# Side-chain swaps in a minibinder against a DUF4440 protein

The target is a DUF4440 domain-containing protein from Betaproteobacteria.

Target sequence: MKRLALCLLMLVALPVQADDVDAFLGRFRSALMARDAAAIADLTQLPFLYEGRRLDRATFIRAVPVLFDARLSRCLAQARPLTEGQDRLLHCAPYTFYLRTGADRRWRLAEFNADGEDLP

Starting binder sequence: SRRRVRAALAIIALLKDQVKLALMSLLLKRQAAGETGESERTEEEWEELAQFFRELIEALDEELRRIEEEGEVDEEALEELARLTERFRRLTQ

Computed backbone of the complex, before any changes:
Amino acid sequence: MKRLALCLLMLVALPVQADDVDAFLGRFRSALMARDAAAIADLTQLPFLYEGRRLDRATFIRAVPVLFDARLSRCLAQARPLTEGQDRLLHCAPYTFYLRTGADRRWRLAEFNADGEDLP
Amino acid sequence: SRRRVRAALAIIALLKDQVKLALMSLLLKRQAAGETGESERTEEEWEELAQFFRELIEALDEELRRIEEEGEVDEEALEELARLTERFRRLTQ
Repeated sequence: MKRLALCLLMLVALPVQADDVDAFLGRFRSALMARDAAAIADLTQLPFLYEGRRLDRATFIRAVPVLFDARLSRCLAQARPLTEGQDRLLHCAPYTFYLRTGADRRWRLAEFNADGEDLP
Repeated sequence: SRRRVRAALAIIALLKDQVKLALMSLLLKRQAAGETGESERTEEEWEELAQFFRELIEALDEELRRIEEEGEVDEEALEELARLTERFRRLTQ
């Protein structure tokens, strides 16, 4: 009886394992290194907000090689996330990447903004 | 020589930004065409043009990296980029 109840508690805990940002970053960086646009899209909030424009999945996948060039991918592999409210930020000048959880509580790439647009 | 290197880096970076904007505009036009069902290009034509823009961006990135590492401008590389740039301009008319 008591051991069966303990097993049930263990089972409940496992199915609701929260997605943490470090686990997300591991998956995201692996997808970037593999240049796997579909995997990157699966880790992205879609439609993706890019400088005020909304990219559907197919369009985002086609844009991946431009959005994540070799220099930016190297920076994203090393950038440490900074906390801003409920967001986590990756700064890879001149860009800032915003990581955010949705209603499903999974971390995703939510926004991509050019920092240089604010500076001369 | 340093002035020339800085000028080359600035021009190549500006051109790369222009090609990126053209590629993003192209991809958004393709998205809109799919939504309306009225497309000015076949799927093959959309992809061929996008692939050329991606290849040009890669060539510009490689030249930026080379100039930054070597501190020199390779005139033959710039001539090749000029030919690709002229082709880009004709395709975006």

All structures and outcomes here are computed predictions rather than measurements, and real binding may differ.

## Step 1: K20Q

Problem: Lys20, on the binder's first helix, rests against target Val66 and forms a salt bridge with target Asp69. How does K20Q affect the predicted favourability of binding?

Solution: It goes down, and the starting design remains the parent. Gln20 still touches Val66, but a neutral amide cannot form the salt bridge, which probably explains the loss.

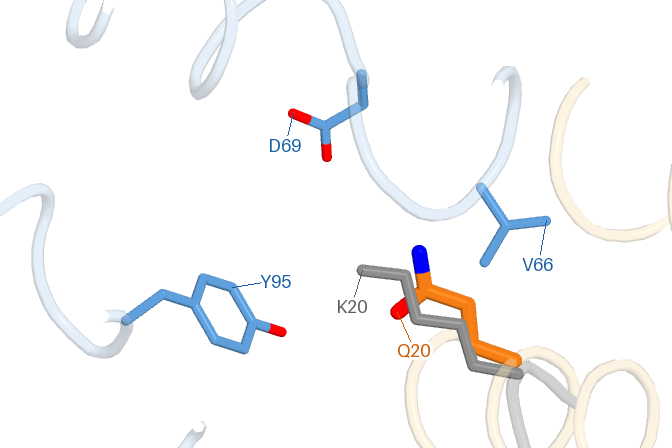
K20Q beside target Val66, Asp69 and Tyr95, with the old side chain gray, the new one orange and target residues blue. Dashes in these pictures mark polar contacts in a single prediction; a bond that most other predictions lack is treated as absent in the text.

## Step 2: Q31E

Problem: Binder Gln31, on the first helix, hydrogen-bonds to target Thr59 and to the backbone of target Arg54 and Asp56. Is modelled binding tighter, looser or the same with Q31E?

Solution: Much looser, so the swap is dropped. Glu31 keeps only the bond to Thr59, and the binder shifts. Glutamate lacks the amide's hydrogen-bond donor and brings negative charge close to Asp56, and both likely hurt.

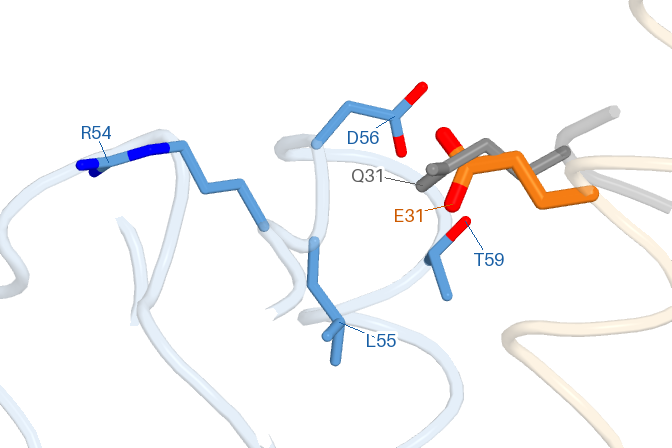
Q31E with target Arg54, Leu55, Asp56 and Thr59.

## Step 3: R54M+D61S

Problem: On the binder's second helix, Arg54 leans on target Pro65, and Asp61 lies near the like-charged target Asp69. What consequence is R54M+D61S expected to have for binding?

Solution: Predicted binding becomes weaker, and the parent stays. Met54 meets target Val66, Ser61 makes no lasting contact, and the binder moves, parting its Arg30 from target Arg62. Any relief of repulsion seems outweighed, though neither swap can be blamed alone.

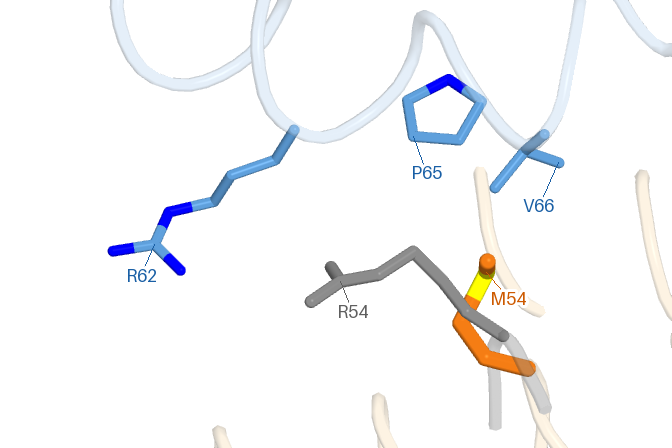
R54M with target Arg62, Pro65 and Val66.

## Step 4: L28F

Problem: Leu28, on the binder's first helix, sits against Arg53 and Leu55 in a target strand. What does L28F do to the computed favourability of binding?

Solution: It is essentially unaffected, and Leu28 is retained. Phe28 touches the same residues, suggesting that this surface has room for a ring but offers it nothing extra.

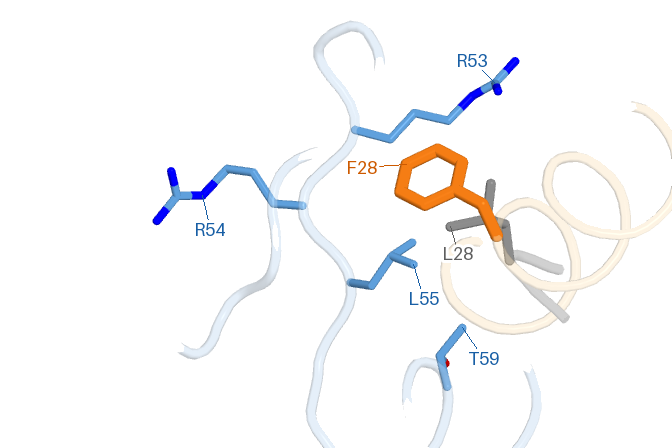
L28F with target Arg53, Arg54, Leu55 and Thr59.

## Step 5: R54P

Problem: Binder Arg54 contacts target Pro65 from the second helix. What is the verdict on R54P: tighter, looser or the same predicted binding?

Solution: Tighter, and this variant becomes the parent. Pro54 keeps the Pro65 contact, while binder Asp17 gains a hydrogen bond to target Tyr95 and binder Lys20 gains one to the backbone of target Leu67. Proline usually disrupts helices, but here a local distortion may help the first helix settle onto the target.

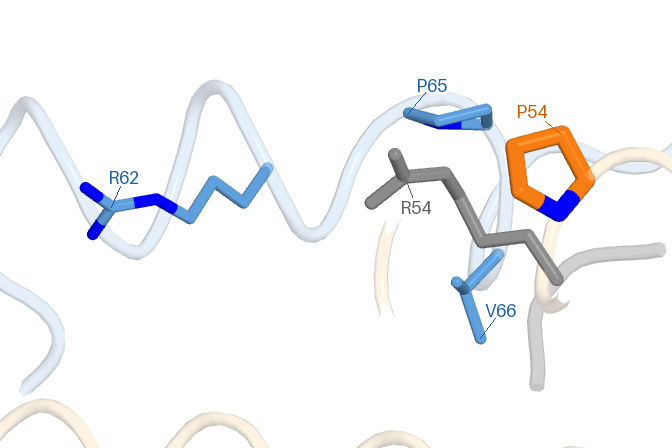
R54P with target Arg62, Pro65 and Val66.

## Step 6: L64E

Problem: Leu64, on the binder's second helix, only grazes target Arg71. What does L64E mean for modelled binding?

Solution: It becomes stronger, and the swap is carried forward. Glu64 forms a salt bridge with Arg71, and binder Glu68 gains one with target Arg74. Pairing with these arginines apparently outweighs the proximity of Glu64 to target Asp69.

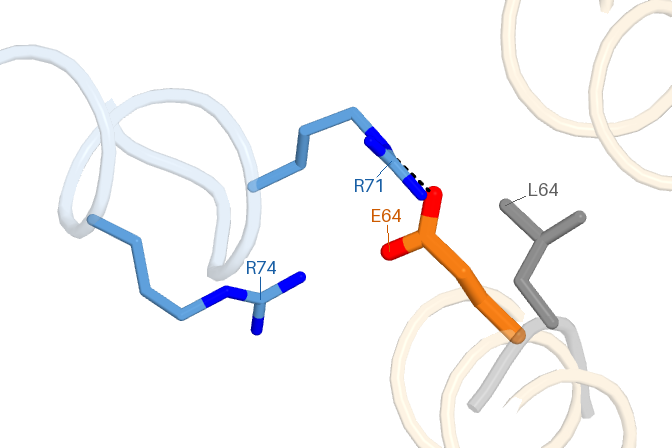
L64E with target Arg71 and Arg74.

## Step 7: L28I+D61K

Problem: Binder Leu28 touches target Arg53 and Leu55. Binder Asp61, still near target Asp69, now hydrogen-bonds to the backbone of target Ala70. How is the predicted favourability of binding affected by L28I+D61K?

Solution: It falls steeply, and both swaps are discarded. Ile28 keeps the same partners, but Lys61 finds no stable one. The binder shifts, and its Lys16 loses a salt bridge to Asp69. Losing the Ala70 bond is a plausible cause, although Ile28 may contribute.

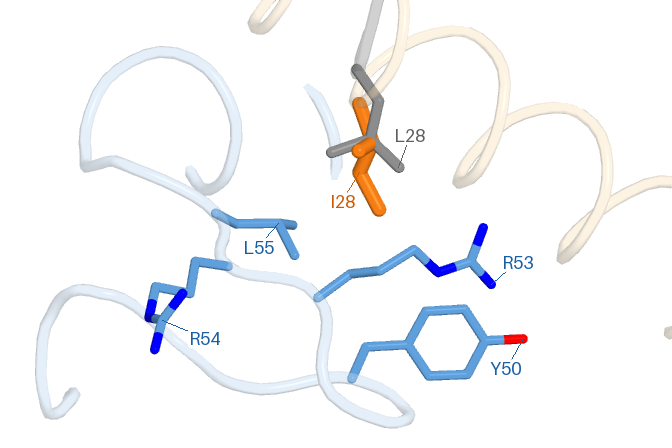
L28I with target Tyr50, Arg53, Arg54 and Leu55.

## Step 8: P54R

Problem: The parent's Pro54 nestles against target Pro65 and Val66. Does P54R give tighter, looser or the same binding in the model?

Solution: Far looser, so proline stays. The restored arginine reaches only Pro65. Binder Lys16 loses its salt bridge to target Asp69, and binder Lys20 its backbone bond to target Leu67. This supports the idea that position 54 influences how the neighbouring helix sits.

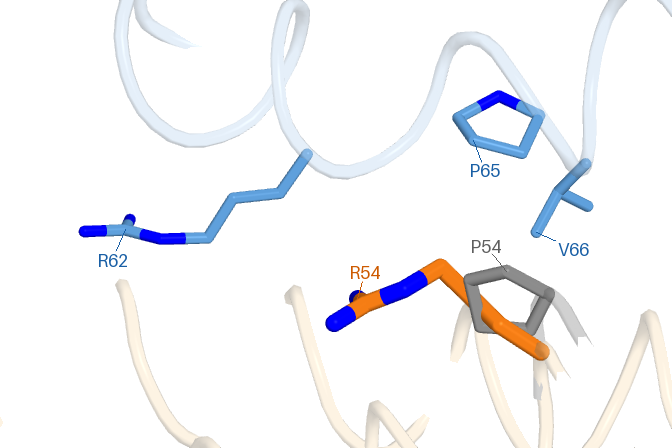
P54R with target Arg62, Pro65 and Val66.

## Step 9: L23H

Problem: Leu23, on the binder's first helix, lies against target Val66. What consequence does L23H have for predicted binding?

Solution: Practically none, and the parent is kept. His23 also contacts Val66, so the site appears to accept a more polar side chain of similar size.

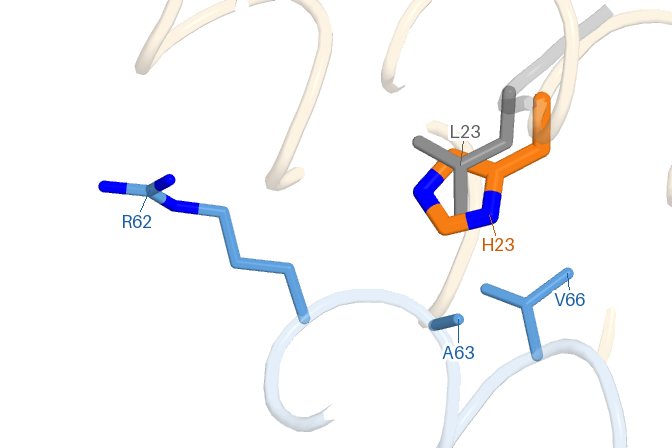
L23H with target Arg62, Ala63 and Val66.

## Step 10: M24L

Problem: Binder Met24 reaches from the first helix to the target's strand residues Tyr50 and Leu55. How does the computed favourability of binding respond to M24L?

Solution: It goes down, so Met24 remains. Leu24 has the same partners, and the contacts alone do not explain the drop. Flexible, unbranched methionine may simply fit this surface more closely.

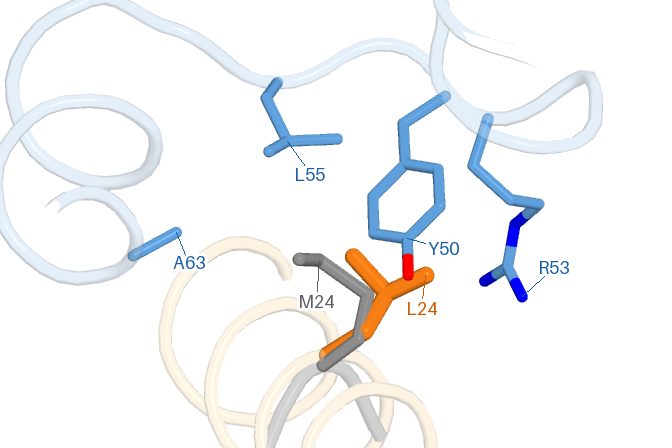
M24L with target Tyr50, Arg53, Leu55 and Ala63.

## Step 11: P54Y

Problem: Binder Pro54 touches Pro65 and Val66 on a target helix. With P54Y, is binding expected to be tighter, looser or the same?

Solution: Looser, and the parent stands. Tyr54 keeps Pro65 and hydrogen-bonds to the backbone of target Arg62, but leaves Val66. The binder shifts, breaking the links from its Lys16 and Asp17 to target Asp69 and Tyr95. Like arginine, tyrosine seems unable to reproduce the seating that compact, rigid proline gives.

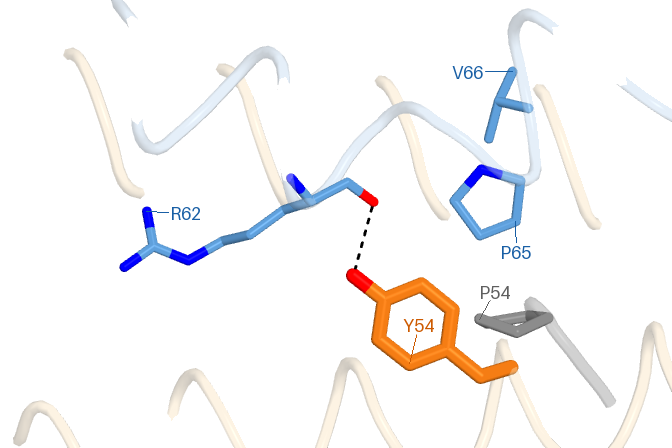
P54Y with target Arg62, Pro65 and Val66.

## Step 12: L21R+G34E

Problem: Neither Leu21 nor Gly34, both on the binder's first helix, touches the target consistently. What follows for modelled binding from L21R+G34E?

Solution: It becomes stronger, and both swaps enter the parent. Glu34 forms a salt bridge with target Arg62, though it also approaches the negative target Asp56. Arg21 has no regular partner. The bridge is a tempting explanation, but this step cannot separate the swaps.

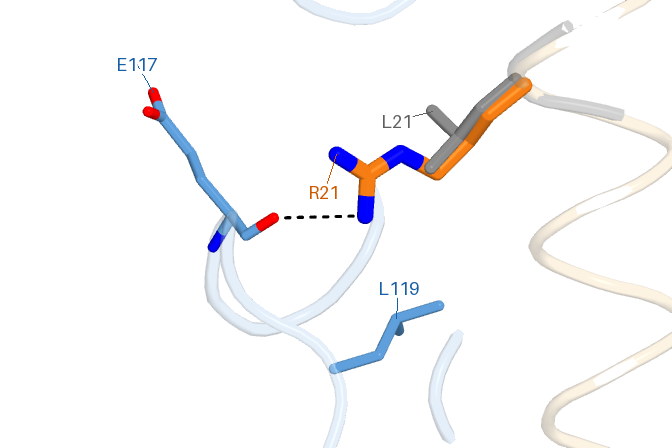
L21R with target Glu117 and Leu119.

## Step 13: E34G

Problem: Binder Glu34 pairs with target Arg62 and lies near target Asp56. With binder Arg21 left in place, how does E34G affect the predicted favourability of binding?

Solution: It is about the same, and the parent keeps Glu34. Glycine gives up the bridge at little cost, perhaps because repulsion from Asp56 goes too. That points to L21R as the likelier source of the previous gain, although no direct contact accounts for it.

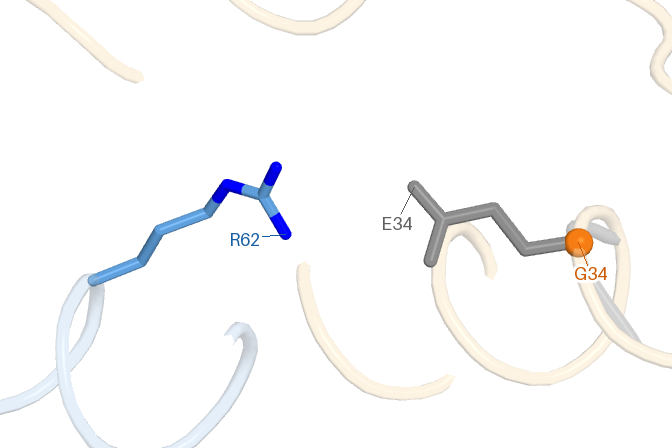
E34G with target Arg62.

## Step 14: D61I

Problem: Asp61, on the binder's second helix, bonds to the backbone of target Ala70 despite the nearby target Asp69. What is the computed verdict on D61I: tighter, looser or the same binding?

Solution: Looser, so Asp61 is retained. Ile61 touches target Asp69 and Arg71, but its side chain cannot hydrogen-bond, and binder Lys16 loses its bridge to Asp69. Aspartate's polar interactions seem worth more than the repulsion costs, consistent with the setbacks of the pairs containing Ser61 and Lys61.

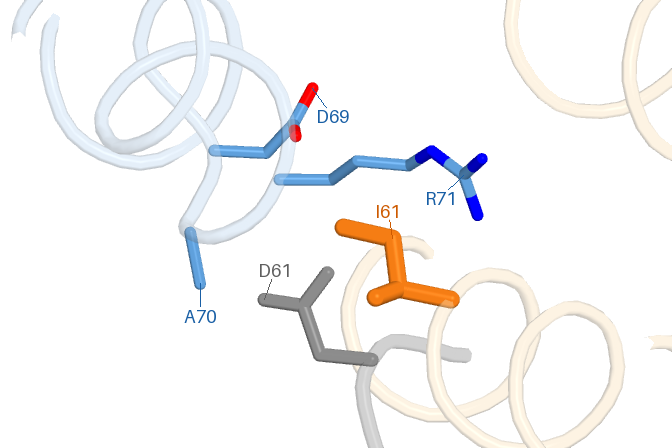
D61I with target Asp69, Ala70 and Arg71.

## Step 15: L27R+Q31M

Problem: On the binder's first helix, Leu27 lies against target Arg62 and Ala63, while Gln31 hydrogen-bonds to target Arg54, Asp56 and Thr59. What consequence does L27R+Q31M have for predicted binding?

Solution: It becomes far weaker, and the parent is unchanged. The binder can no longer be placed reliably, so its new contacts are unknown. Arg27 could repel Arg62, and methionine cannot replace glutamine's hydrogen bonds; either or both may be responsible.

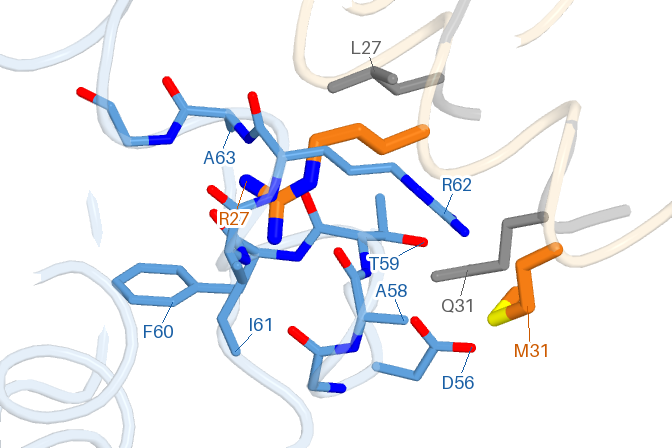
L27R+Q31M laid onto the parent's pose, with target residues Asp56 through Val64.

## Step 16: L9Y

Problem: Leu9, early in the binder's first helix, just brushes target Arg71. How is the modelled favourability of binding affected by L9Y?

Solution: It hardly moves, and the swap is not kept. Tyr9 makes equally faint contact with Arg71, so the position is probably too peripheral for the ring to matter.

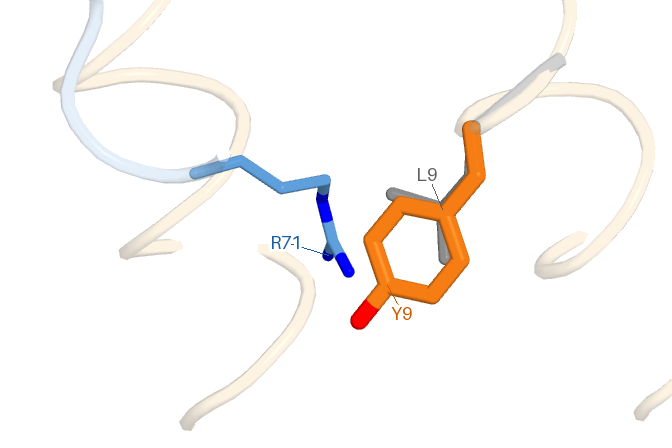
L9Y with target Arg71.

## Step 17: R21P+L28I

Problem: Binder Arg21 has no persistent target contact, and binder Leu28 rests on target Arg53 and Leu55. Is predicted binding tighter, looser or the same with R21P+L28I?

Solution: Looser, and neither swap is adopted. Pro21 skims target Tyr50, Ile28 keeps leucine's partners, and binder Lys20 loses its packing against target Asp69. Removing arginine, putting proline in the first helix or adding a beta-branched side chain could each hurt. Both pairs containing L28I fare poorly, but it is never tested alone.

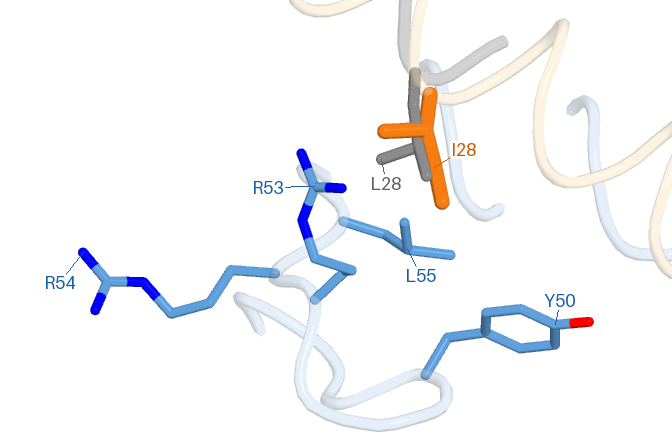
L28I with target Tyr50, Arg53, Arg54 and Leu55.

## The final design: L21R+G34E+R54P+L64E

The best design overall comes from step 12 and is predicted to bind far better than the start, with a confidently modelled interface.

Final binder sequence: SRRRVRAALAIIALLKDQVKRALMSLLLKRQAAEETGESERTEEEWEELAQFFPELIEALDEEERRIEEEGEVDEEALEELARLTERFRRLTQ

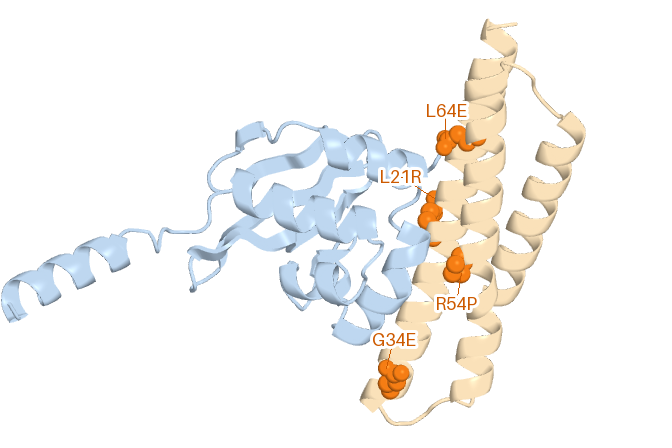
The whole final complex, with the target pale blue, the binder pale orange and side chains that differ from the start as orange spheres.

## What the predictions favour against this target

On the binder's first helix, the predictions favour a largely hydrophobic face at positions 23, 24, 27 and 28, covering target Tyr50, Leu55, Ala63, Val66 and the neighbouring arginines. Methionine is preferred to leucine at 24, whereas 23 tolerates histidine and 28 phenylalanine. Polar contacts flank this face. At one end, binder Gln31 offers an amide to the target backbone. At the other, binder Lys16 and Lys20 pair with target Asp69, and binder Asp17 bonds to target Tyr95. Arginine at binder position 21 appears helpful for unclear reasons, while the salt bridge from 34 is dispensable.

On the second helix, they favour proline at 54 against target Pro65 and Val66, aspartate at 61 for the backbone of target Ala70, and glutamate at 64, which joins binder Glu68 in engaging the target's Arg71 and Arg74 patch.

The predictions argue against neutralising binder Lys20, making position 31 acidic, putting arginine or tyrosine at 54, and replacing Asp61 merely because a like charge is nearby. They also disfavour L27R+Q31M and R21P+L28I, although those swaps can be judged only as pairs.